The surface this binder covers is a patch where strands meet loops. It mixes exposed aromatic rings and lysines with stretches of open backbone, so it offers greasy, charged and hydrogen-bonding places side by side. It belongs to the TfoX N-terminal domain-containing protein from Alphaproteobacteria. Every structure and every outcome below is computed; nothing has been measured.

Target sequence: MAQPWLNELSELVEGLTGSGVDREKITCKHFFSGAAAYVGGQIFMSLSPAGLALKLPEVDCVTLMADGGKPLKYFAKSPVKKGYVVLPDKVGKDNEQLHGWISRSLGHVDQTITNAKEIS

The binder is a 91-residue minibinder built from helices. In its starting form, the model does not place it on the target with any certainty.

Starting binder: MSEFIEYFKKLDEKDRKIVIIIAREIIAAARRAKKNGEDPTEEAYKTIDRLMDKYENNPEVFDLIYYIFIMAMGDGDLSELEELLELLENQ

Folding the sequences together gives this model.
């Protein structure tokens, strides 16, 4: 069946090392036009025909957009999805940069969950 | 279509009911826009934006909502979406 996005995303997750987040907590899910990765029930990364997108703080999204990244939209007329950025091709081709930004996304999403747990 | 139904059948009963309610909501929004001579695309975007925020972290439901939205936004392919809804309601 047509699950190339899930296979590719799963391989990317399996290749992560030194992320600071337990890889066991990451779940990849298939959907019809792509795949997404979740940590603690929270989406942080998606892979689709739009590209490889990360959920990041706004300042990091701005940084990546200035470096050739794109806003994430599911449809041409859709609003820009806040807090997401499609990675520049050059970042996606450089494993060190790619893994660095993925690790930052994991920390961003997991930090939100971690902060809530620290208070309790 | 058949892939959509396979995914739908794997959902638990709660999520299946959610997907049906959402499909009805999207179809209703598109029908109202068409009857009013308005752009059904614009009205559907408002609806889907709300729903995507609500279900961002439920991937199985989200994926089916996304598919339904694409069908509603297709080149007037509302009849196919209405057929899908009938199939879902009879599951």
């Amino acid at each position: 069946m047509a699950q190339p996005w899930l296979n590719e995303l799963s391989e990317l997750v399996e290749g992560l090392t030194g992320s600071g987040v337990d890889r066991e907590k990451i779940t990849c899910k298939h959907f019809f036009s792509g795949a997404a990765a979740y940590v603690g029930g929270q989406i942080f990364m998606s892979l689709s025909p739009a590209g490889l997108a990360l959920k990041l703080p706004e300042v990091d999204c701005v940084t990546l957009m200035a470096d050739g990244g794109k806003p994430l939209k599911y449809f041409a007329k859709s609003p820009v999805k806040k807090g997401y950025v499609v990675l520049p091709d050059k970042v996606g081709k450089d494993n060190e940069q790619l893994h660095g930004w993925i690790s930052r996304s994991l920390g961003h999403v997991d930090q939100t969950i971690t902060n809530a747990k620290e208070i309790s | 279509m058949s892939e959509f139904i396979e995914y739908f059948k794997k959902l638990d009963e709660k999520d299946r009911k959610i997907v049906i309610i959402i499909a009805r909501e999207i179809i209703a929004a598109a029908r109202r826009a068409k009857k009013n001579g308005e752009d059904p695309t614009e009205e559907a975007y408002k609806t889907i934006d709300r729903l995507m925020d609500k279900y961002e972290n439920n991937p199985e439901v989200f994926d089916l909502i996304y598919y339904i939205f694409i069908m509603a936004m297709g080149d007037g392919d509302l009849s196919e979406l209405e057929e899908l809804l009938e199939l879902l309601e009879n599951q």

Each round applies its edits to the reference, the best design so far. Try to guess each answer before reading it.

## Round 1: Glu3Ala, Tyr45Ile, Glu56Asp

Q: Glu3 is in the binder's helix 1, Tyr45 in helix 3 and Glu56 in the loop before helix 4. The starting placement is too uncertain to say what any of them touches. What happens when all three change?

A: The trio is predicted to destabilize the complex, and the reference stays as it was. The placement is still uncertain, so there are no trustworthy contacts to explain the result, and no single edit can be blamed.

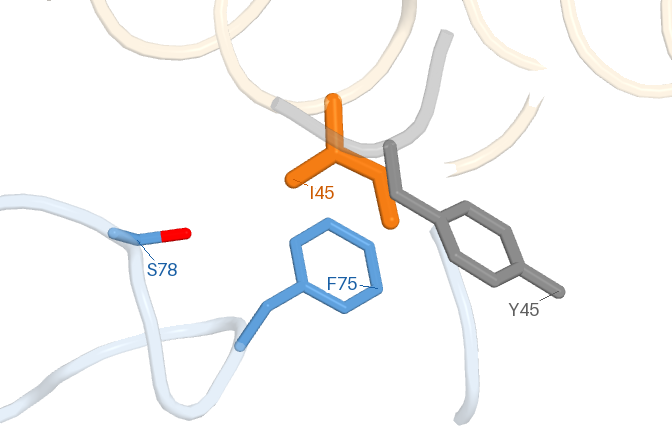
Tyr45Ile near the target's Phe75 and Ser78, with the old side chain in gray, the new one in orange and target residues in blue. Each close-up shows one of several predicted models, with close polar atoms joined by dashes; some don't hold up in repeat predictions, and the text doesn't count them.

## Round 2: Asp63Asn

Q: Position 63 is in helix 4, and its contacts in the reference cannot be read reliably. Asparagine is close to aspartate in size but carries no charge. Does that matter?

A: This edit comes out ahead in the prediction and is carried forward. The binder now has a confident modelled placement, in which the Asn63 side chain hydrogen-bonds to the backbone of the target's His30 and Phe32 and rests against Phe31. Probably a neutral polar group suits this exposed backbone better than a negative one.

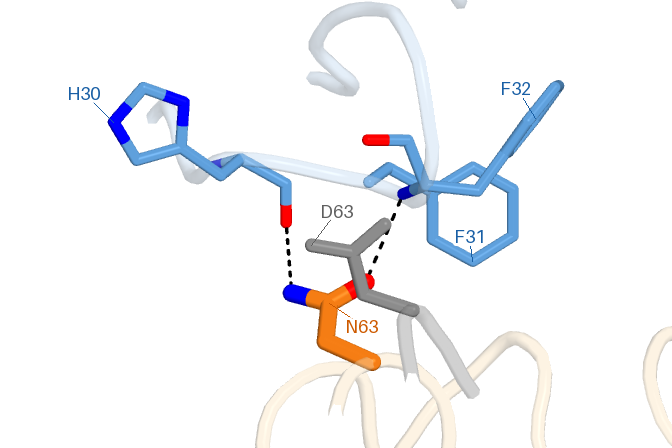
Asp63Asn beside the target's His30, Phe31 and Phe32.

## Round 3: Ser2Glu, Phe62Met, Glu86Lys

Q: Ser2, in helix 1, and Glu86, in helix 5, lie away from the target. Phe62, in helix 4, only grazes the target's Phe31 and Phe32. What does the set do?

A: The edits are predicted to be tolerated, with no real change, so the reference stands. Met62 makes fuller contact with Phe31 and Phe32, but the binder's Met52 lets go of Phe31. The gain and the loss may roughly cancel.

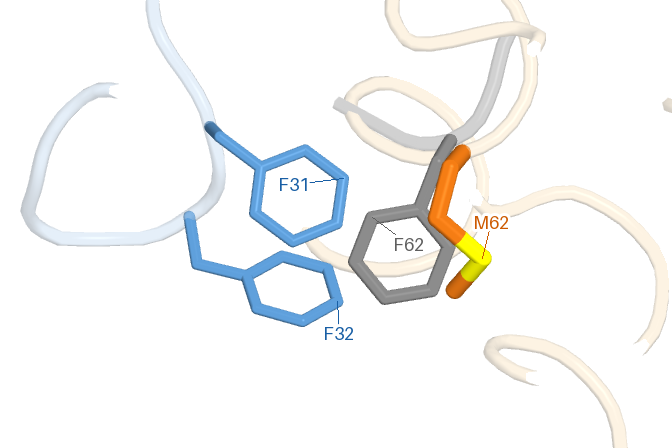
Phe62Met facing the target's Phe31 and Phe32.

## Round 4: Ile22Gly, Ile48Phe, Met52Asn

Q: Ile22, in helix 2, has no contact with the target. In helix 3, Ile48 lies against the target's Phe75, and Met52 covers Phe31, Phe32 and Tyr74. What follows from a larger ring at 48 and a polar group at 52?

A: The predicted effect is positive, and all three edits join the reference. Phe48 now reaches both Phe32 and Phe75, while Asn52 gives up its greasy contacts for a hydrogen bond to the target's Lys81. The binder's Phe69 gains Phe75 as Tyr66 leaves it. The broader aromatic contact at 48 may help, but the edits were not separated.

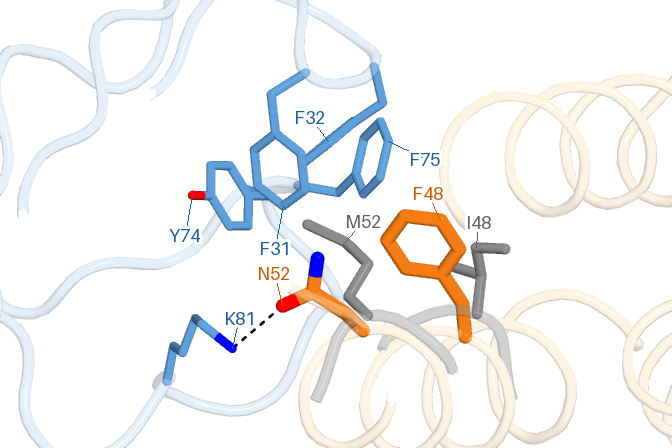
Met52Asn and Ile48Phe among the target's Phe31, Phe32, Tyr74, Phe75 and Lys81.

## Round 5: Phe48Met

Q: Phe48 sits between the target's Phe32 and Phe75. Can a flexible methionine do the ring's job?

A: On its own, this edit is predicted to be damaging, and Phe48 stays. Met48 makes only slight contact with the two rings. Neighbors gain some contacts: Asp49 hydrogen-bonds to the target's Ser78, Asn52 meets Phe32 and Glu56 meets Phe31. These do not make up the difference, probably because methionine lacks the flat aromatic face that suits two phenylalanines.

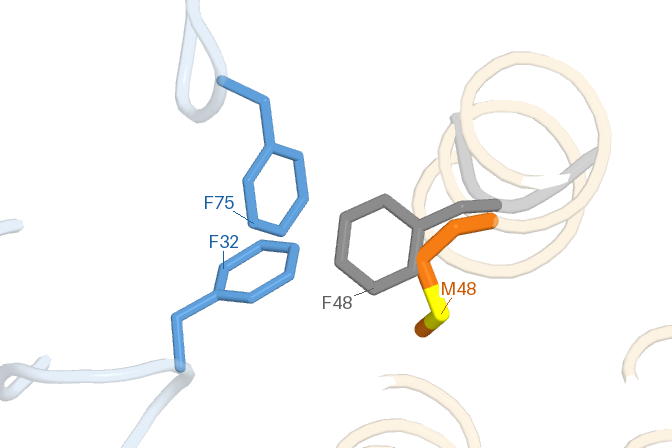
Phe48Met at the target's Phe32 and Phe75.

## Round 6: Glu60Trp

Q: Glu60, in helix 4, forms a salt bridge with the target's Lys29. What if a large aromatic side chain takes its place?

A: The tryptophan comes out behind in the prediction, and the reference keeps Glu60. Trp60 finds no lasting contact with the target, and the salt bridge is gone. The likely reason is charge: tryptophan has none to offer a lysine.

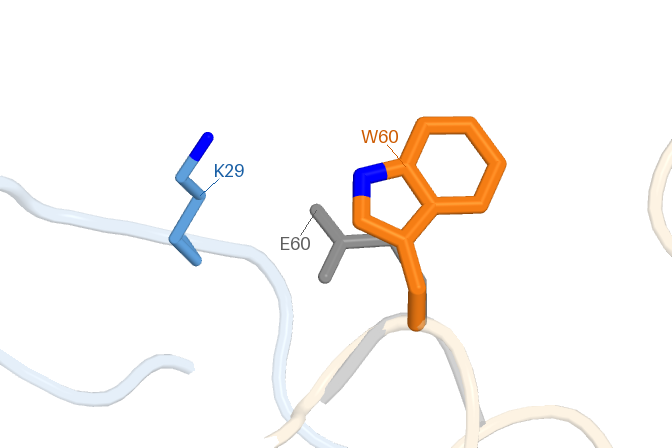
Glu60Trp near the target's Lys29.

## Round 7: Tyr45Arg, Glu60Val, Tyr66Glu

Q: Tyr45 lies against the target's Phe75 and Lys77, Glu60 pairs with Lys29, and Tyr66, in helix 4, rests on Phe32. How does the complex respond when all three change character?

A: The set is predicted to destabilize the complex strongly, and none of it is kept. New contacts do form: Arg45 touches Lys77 and hydrogen-bonds to its backbone, while Glu66 hydrogen-bonds to Ser33, Tyr74 and the backbone of Phe32 and Ser33. Yet Val60 touches nothing, and the binder's Phe48 and Phe62 both lose Phe32. An unfavorable charge balance may contribute, with a positive group now beside Lys77 and no negative one facing Lys29.

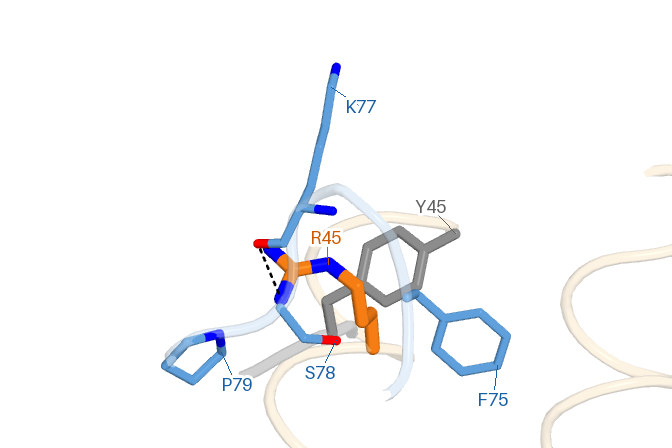
Tyr45Arg by the target's Phe75, Lys77, Ser78 and Pro79.

## Round 8: Asp49Ile, Glu56Thr, Pro59Asp

Q: Asp49, in helix 3, touches the target's Pro79. Glu56 does far more: it forms salt bridges with Lys55 and Lys81, hydrogen-bonds to Tyr84, lies against Ile43, and uses its own backbone to hydrogen-bond to Tyr38. Pro59, in helix 4, rests on Lys29 and Tyr38. What if all three are replaced?

A: The predicted effect is strongly negative, and the reference is unchanged. The model no longer places the binder with confidence, so no new contacts can be trusted. Threonine cannot supply the charge that Glu56 gives two lysines, which may be part of the cause, though the three edits cannot be told apart.

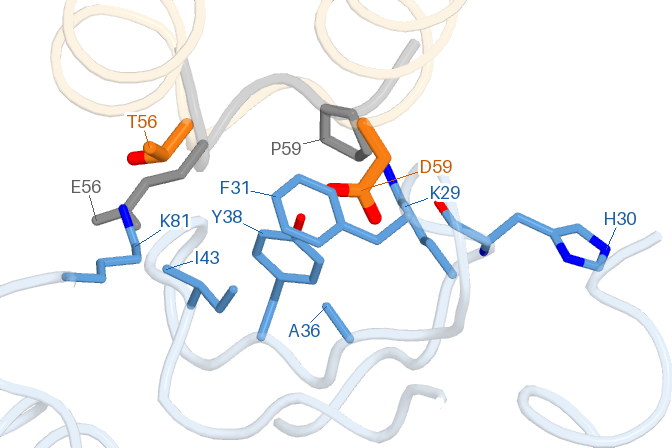
Glu56Thr and Pro59Asp near the target's Lys29, His30, Phe31, Ala36, Tyr38, Ile43 and Lys81.

## Round 9: Asn57Met

Q: Asn57 follows Glu56 in the same loop. Its side chain hydrogen-bonds to the backbone of the target's Ile43, and it lies against Gln42. What does methionine do here?

A: This single edit is predicted to be severely damaging, and Asn57 stays. Confidence in the binder's placement disappears, and the contacts can no longer be read. Methionine is similar in length but cannot replace the amide's hydrogen bond, which is the likeliest reason.

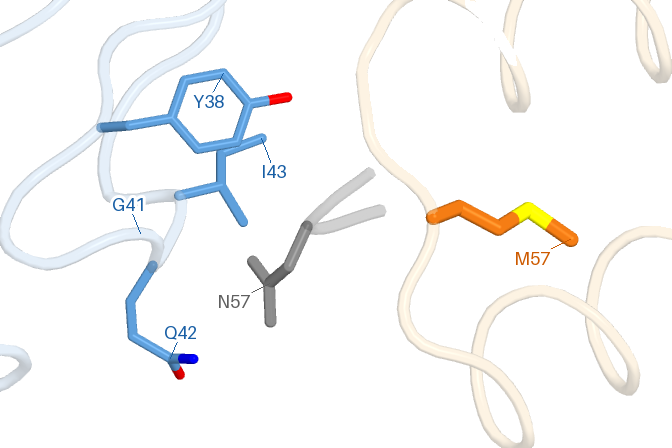
Asn57Met near the target's Tyr38, Gly41, Gln42 and Ile43.

## Round 10: Pro59Ile

Q: Pro59 touches the target's Lys29 and Tyr38 near the start of helix 4. Would a larger greasy side chain serve as well?

A: Isoleucine comes out behind in the prediction, so Pro59 remains. Oddly, Ile59 keeps both contacts and adds Phe31. The contacts do not explain the loss.

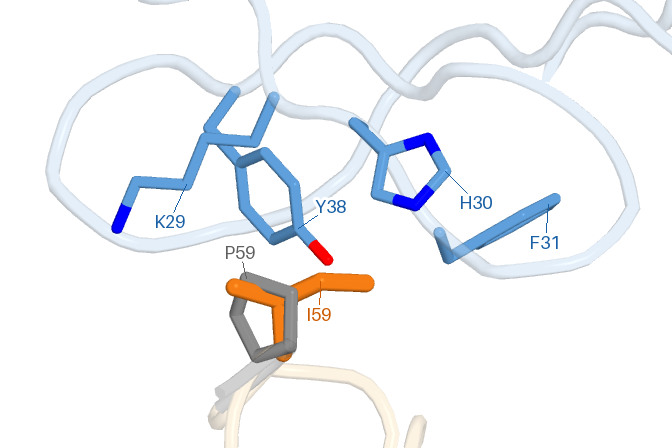
Pro59Ile at the target's Lys29, His30, Phe31 and Tyr38.

## Round 11: Arg32Lys, Phe62Met, Asp75Thr

Q: Arg32, in helix 2, and Asp75, in a loop, are clear of the target. Phe62 now lies well against the target's Phe31 and Phe32. What does this combination bring?

A: Together the edits are predicted to be advantageous, and all three enter the reference. Met62 holds the same two rings. Around it, Asn52 swaps its hydrogen bond with Lys81 for contact with Phe32, Pro59 reaches Phe31, and Tyr66 reaches Phe75. The added aromatic contact may account for the gain, but no edit can claim it alone.

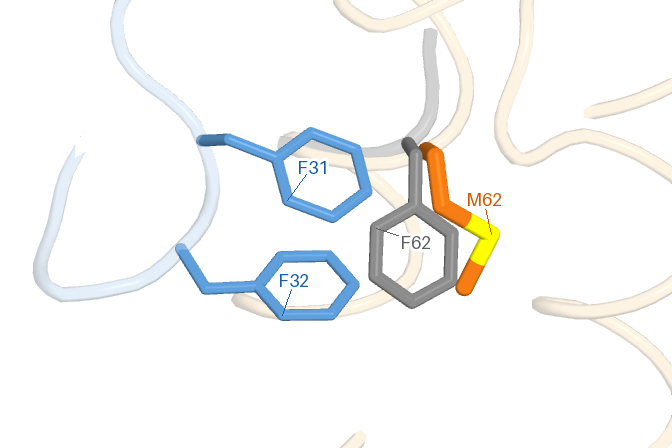
Phe62Met against the target's Phe31 and Phe32.

## Round 12: Asp49Ser

Q: Asp49 touches the target's Pro79. Is its negative charge needed there?

A: Apparently not: serine is predicted to be tolerated, with the complex about as stable as before. The reference keeps Asp49. Ser49 still touches Pro79, an uncharged residue that would not be expected to demand a charged partner.

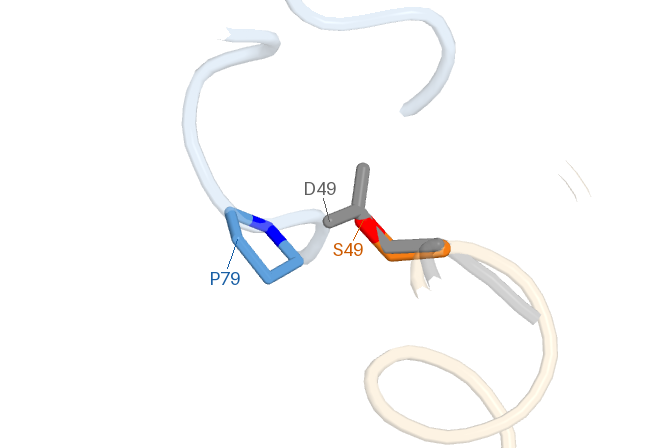
Asp49Ser beside the target's Pro79.

## Round 13: Asn52Met, Tyr66Phe, Glu80Lys

Q: Asn52 lies against the target's Phe32, and Tyr66 against Phe32 and Phe75. Glu80, in helix 5, touches nothing on the target. What do two greasier side chains and a reversed charge do?

A: The predicted effect is negative, and the reference holds. Met52 touches more than asparagine did, meeting Phe32, Tyr74 and Lys81, and Phe66 keeps both its rings. Elsewhere, Met62 loses Phe31 and Ile70 loses Phe75. Those losses may outweigh the gain at 52, but the edits are not separated.

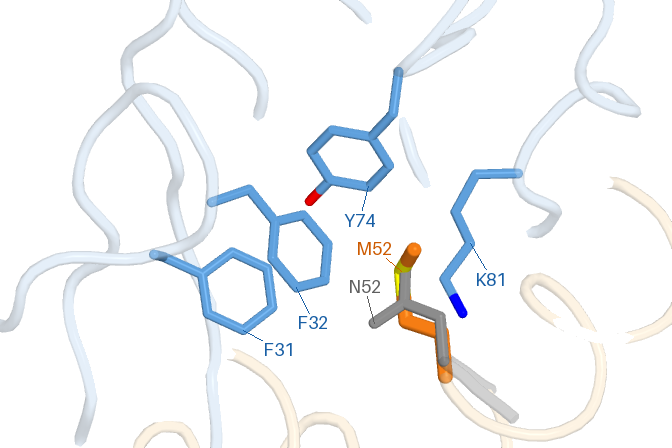
Asn52Met near the target's Phe31, Phe32, Tyr74 and Lys81.

## Round 14: Glu56Gln, Asn63Ala, Phe69Tyr

Q: Glu56 holds its salt bridges to Lys55 and Lys81 along with its other contacts. Asn63 hydrogen-bonds to the backbone of His30 and Phe32, and Phe69, in helix 4, rests on Phe75. What if each is changed to a near relative or trimmed?

A: The trio is predicted to destabilize the complex by a wide margin, and nothing is carried forward. The binder's placement becomes uncertain. Glutamine has no charge for the lysines and alanine no polar group for the backbone, so either loss could contribute.

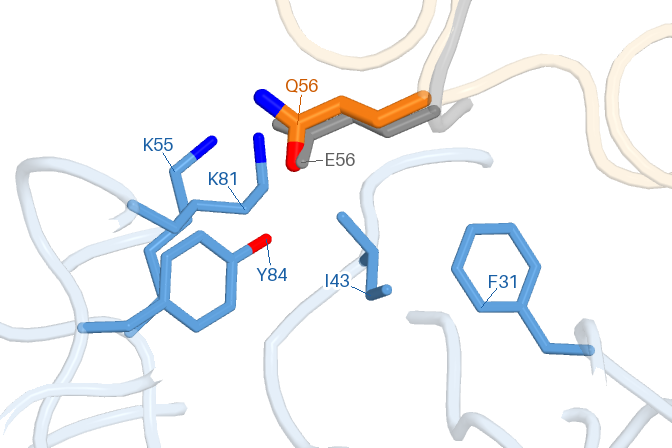
Glu56Gln near the target's Phe31, Ile43, Lys55, Lys81 and Tyr84.

## Round 15: Tyr45Glu, Glu56Val, Met62Gln

Q: Tyr45 now touches the target's Phe75, Lys77 and Ser78. Glu56 keeps its cluster of contacts, and Met62 covers Phe31 and Phe32. How does the complex take a charge at 45, a greasy group at 56 and a polar one at 62?

A: It comes out far behind in the prediction, and the reference is untouched. Again the model loses its confident placement. The polarity is now mismatched at all three sites, a plausible cause that cannot be pinned to one of them.

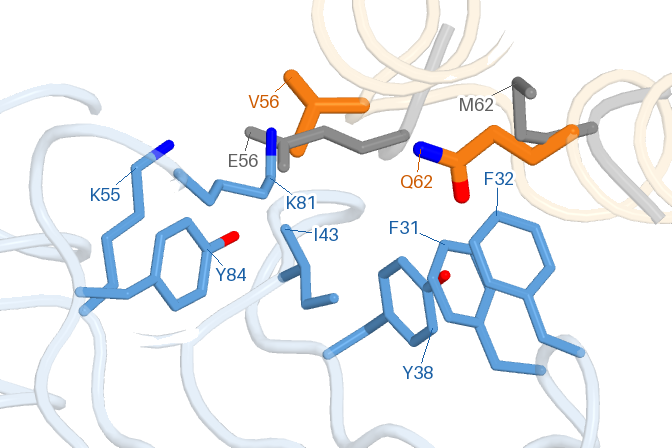
Glu56Val and Met62Gln near the target's Phe31, Phe32, Tyr38, Ile43, Lys55, Lys81 and Tyr84.

## Round 16: Tyr45Phe, Met62Phe, Leu87Ile

Q: Tyr45 and Met62 have the contacts just described, while Leu87, in helix 5, is away from the target. What happens if 45 loses only its hydroxyl and 62 returns to phenylalanine?

A: This set is predicted to be damaging, and the reference stays. Phe45 keeps Phe75 and Lys77 but loses Ser78; Phe62 keeps both its rings. Asp49 gains Ser78 and Asn52 gains a hydrogen bond to Lys81, while Asn52 loses Phe32, Pro59 loses Phe31 and Tyr66 loses Phe75. Less contact with the aromatic rings is a possible reason.

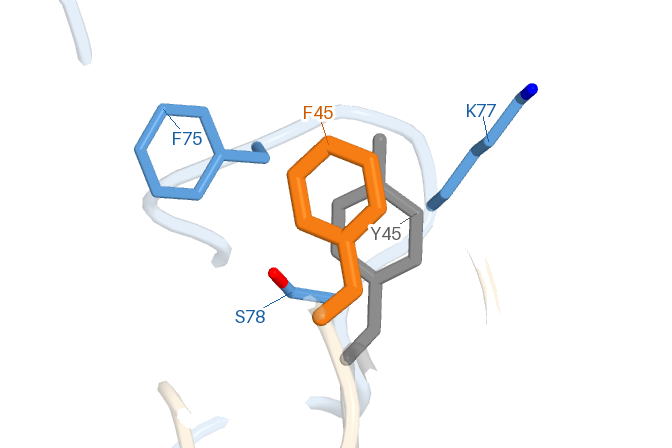
Tyr45Phe at the target's Phe75, Lys77 and Ser78.

## Round 17: Met1Pro, Asp12Ser, Gly76Pro

Q: All three positions are in loops, and none touches the target. Can they matter?

A: The combination comes out ahead in the prediction and becomes part of the reference. The edited residues still make no contact, but the binder's Asp39 gains a salt bridge with the target's Lys77. That pairing of opposite charges may help; how such distant edits would bring it about is not clear.

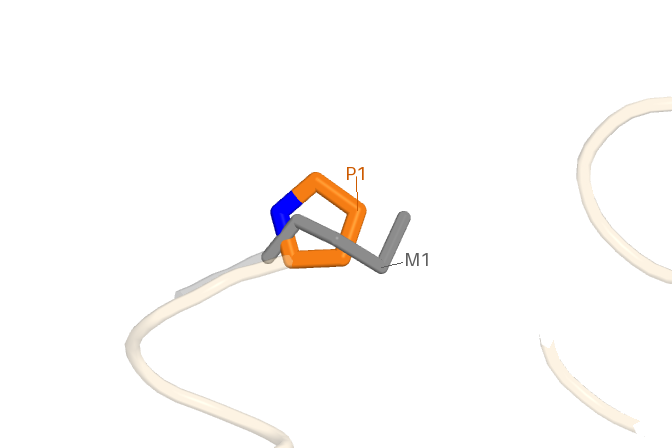
Met1Pro, with no target residue close enough to be drawn.

## Round 18: Arg24Lys

Q: Arg24, in helix 2, does not touch the target. Does swapping one positive side chain for another register?

A: The edit is predicted to be neutral, and the reference keeps Arg24. Lys24 makes no contact either, and the charge is the same, so little change would be expected.

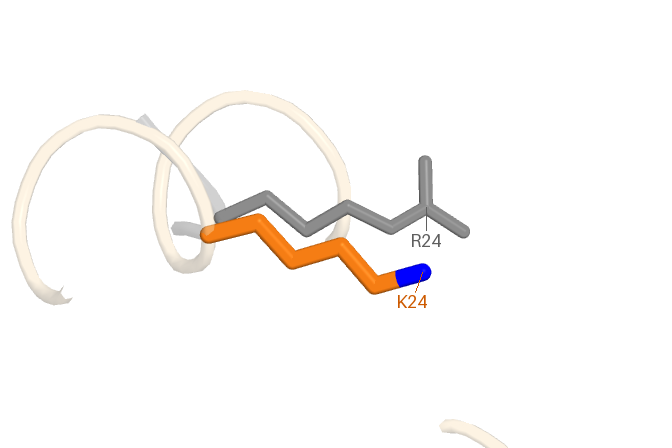
Arg24Lys, with no target residue close enough to be drawn.

## The design that stands at the end

The overall best is the reference formed in round 17. It is predicted to be far better than the starting binder, and its modelled interface is confident.

Final binder: PSEFIEYFKKLSEKDRKIVIIGAREIIAAARKAKKNGEDPTEEAYKTFDRLNDKYENNPEVMNLIYYIFIMAMGTPDLSELEELLELLENQ

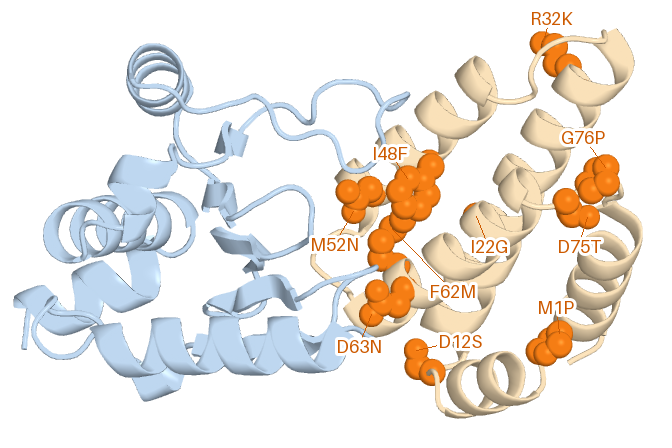
The whole final complex, with the target in pale blue, the binder in pale orange and the side chains that differ from the start as orange spheres.

## What this target wants from a binder

The predictions favor aromatic and greasy side chains over the target's Phe31, Phe32 and Phe75. Phe48 has the clearest support, since methionine alone is worse there. Position 62 accepts methionine or phenylalanine with similar contacts. Tyr45, Tyr66 and Phe69 also belong to this surface, but their replacements were always tested in company, so their separate worth is unsettled.

The lysines favor negative partners. Glu60 faces Lys29, and losing it to tryptophan alone is damaging. Glu56 faces Lys55 and Lys81; every set that replaces it fares worse, though never as a lone edit.

The exposed backbone favors neutral amides: Asn57 at Ile43, and Asn63 at His30 and Phe32. Both are supported by single edits. Pro59 is best left alone, for reasons the contacts do not show, while position 49 accepts aspartate or serine.

What to avoid, on these predictions, is removing the charge at 60 or the amide at 57, and, more tentatively, replacing Glu56 or putting a charge at 45. Extra contact is not a reliable guide either: isoleucine at 59 touches more of the target and still does worse.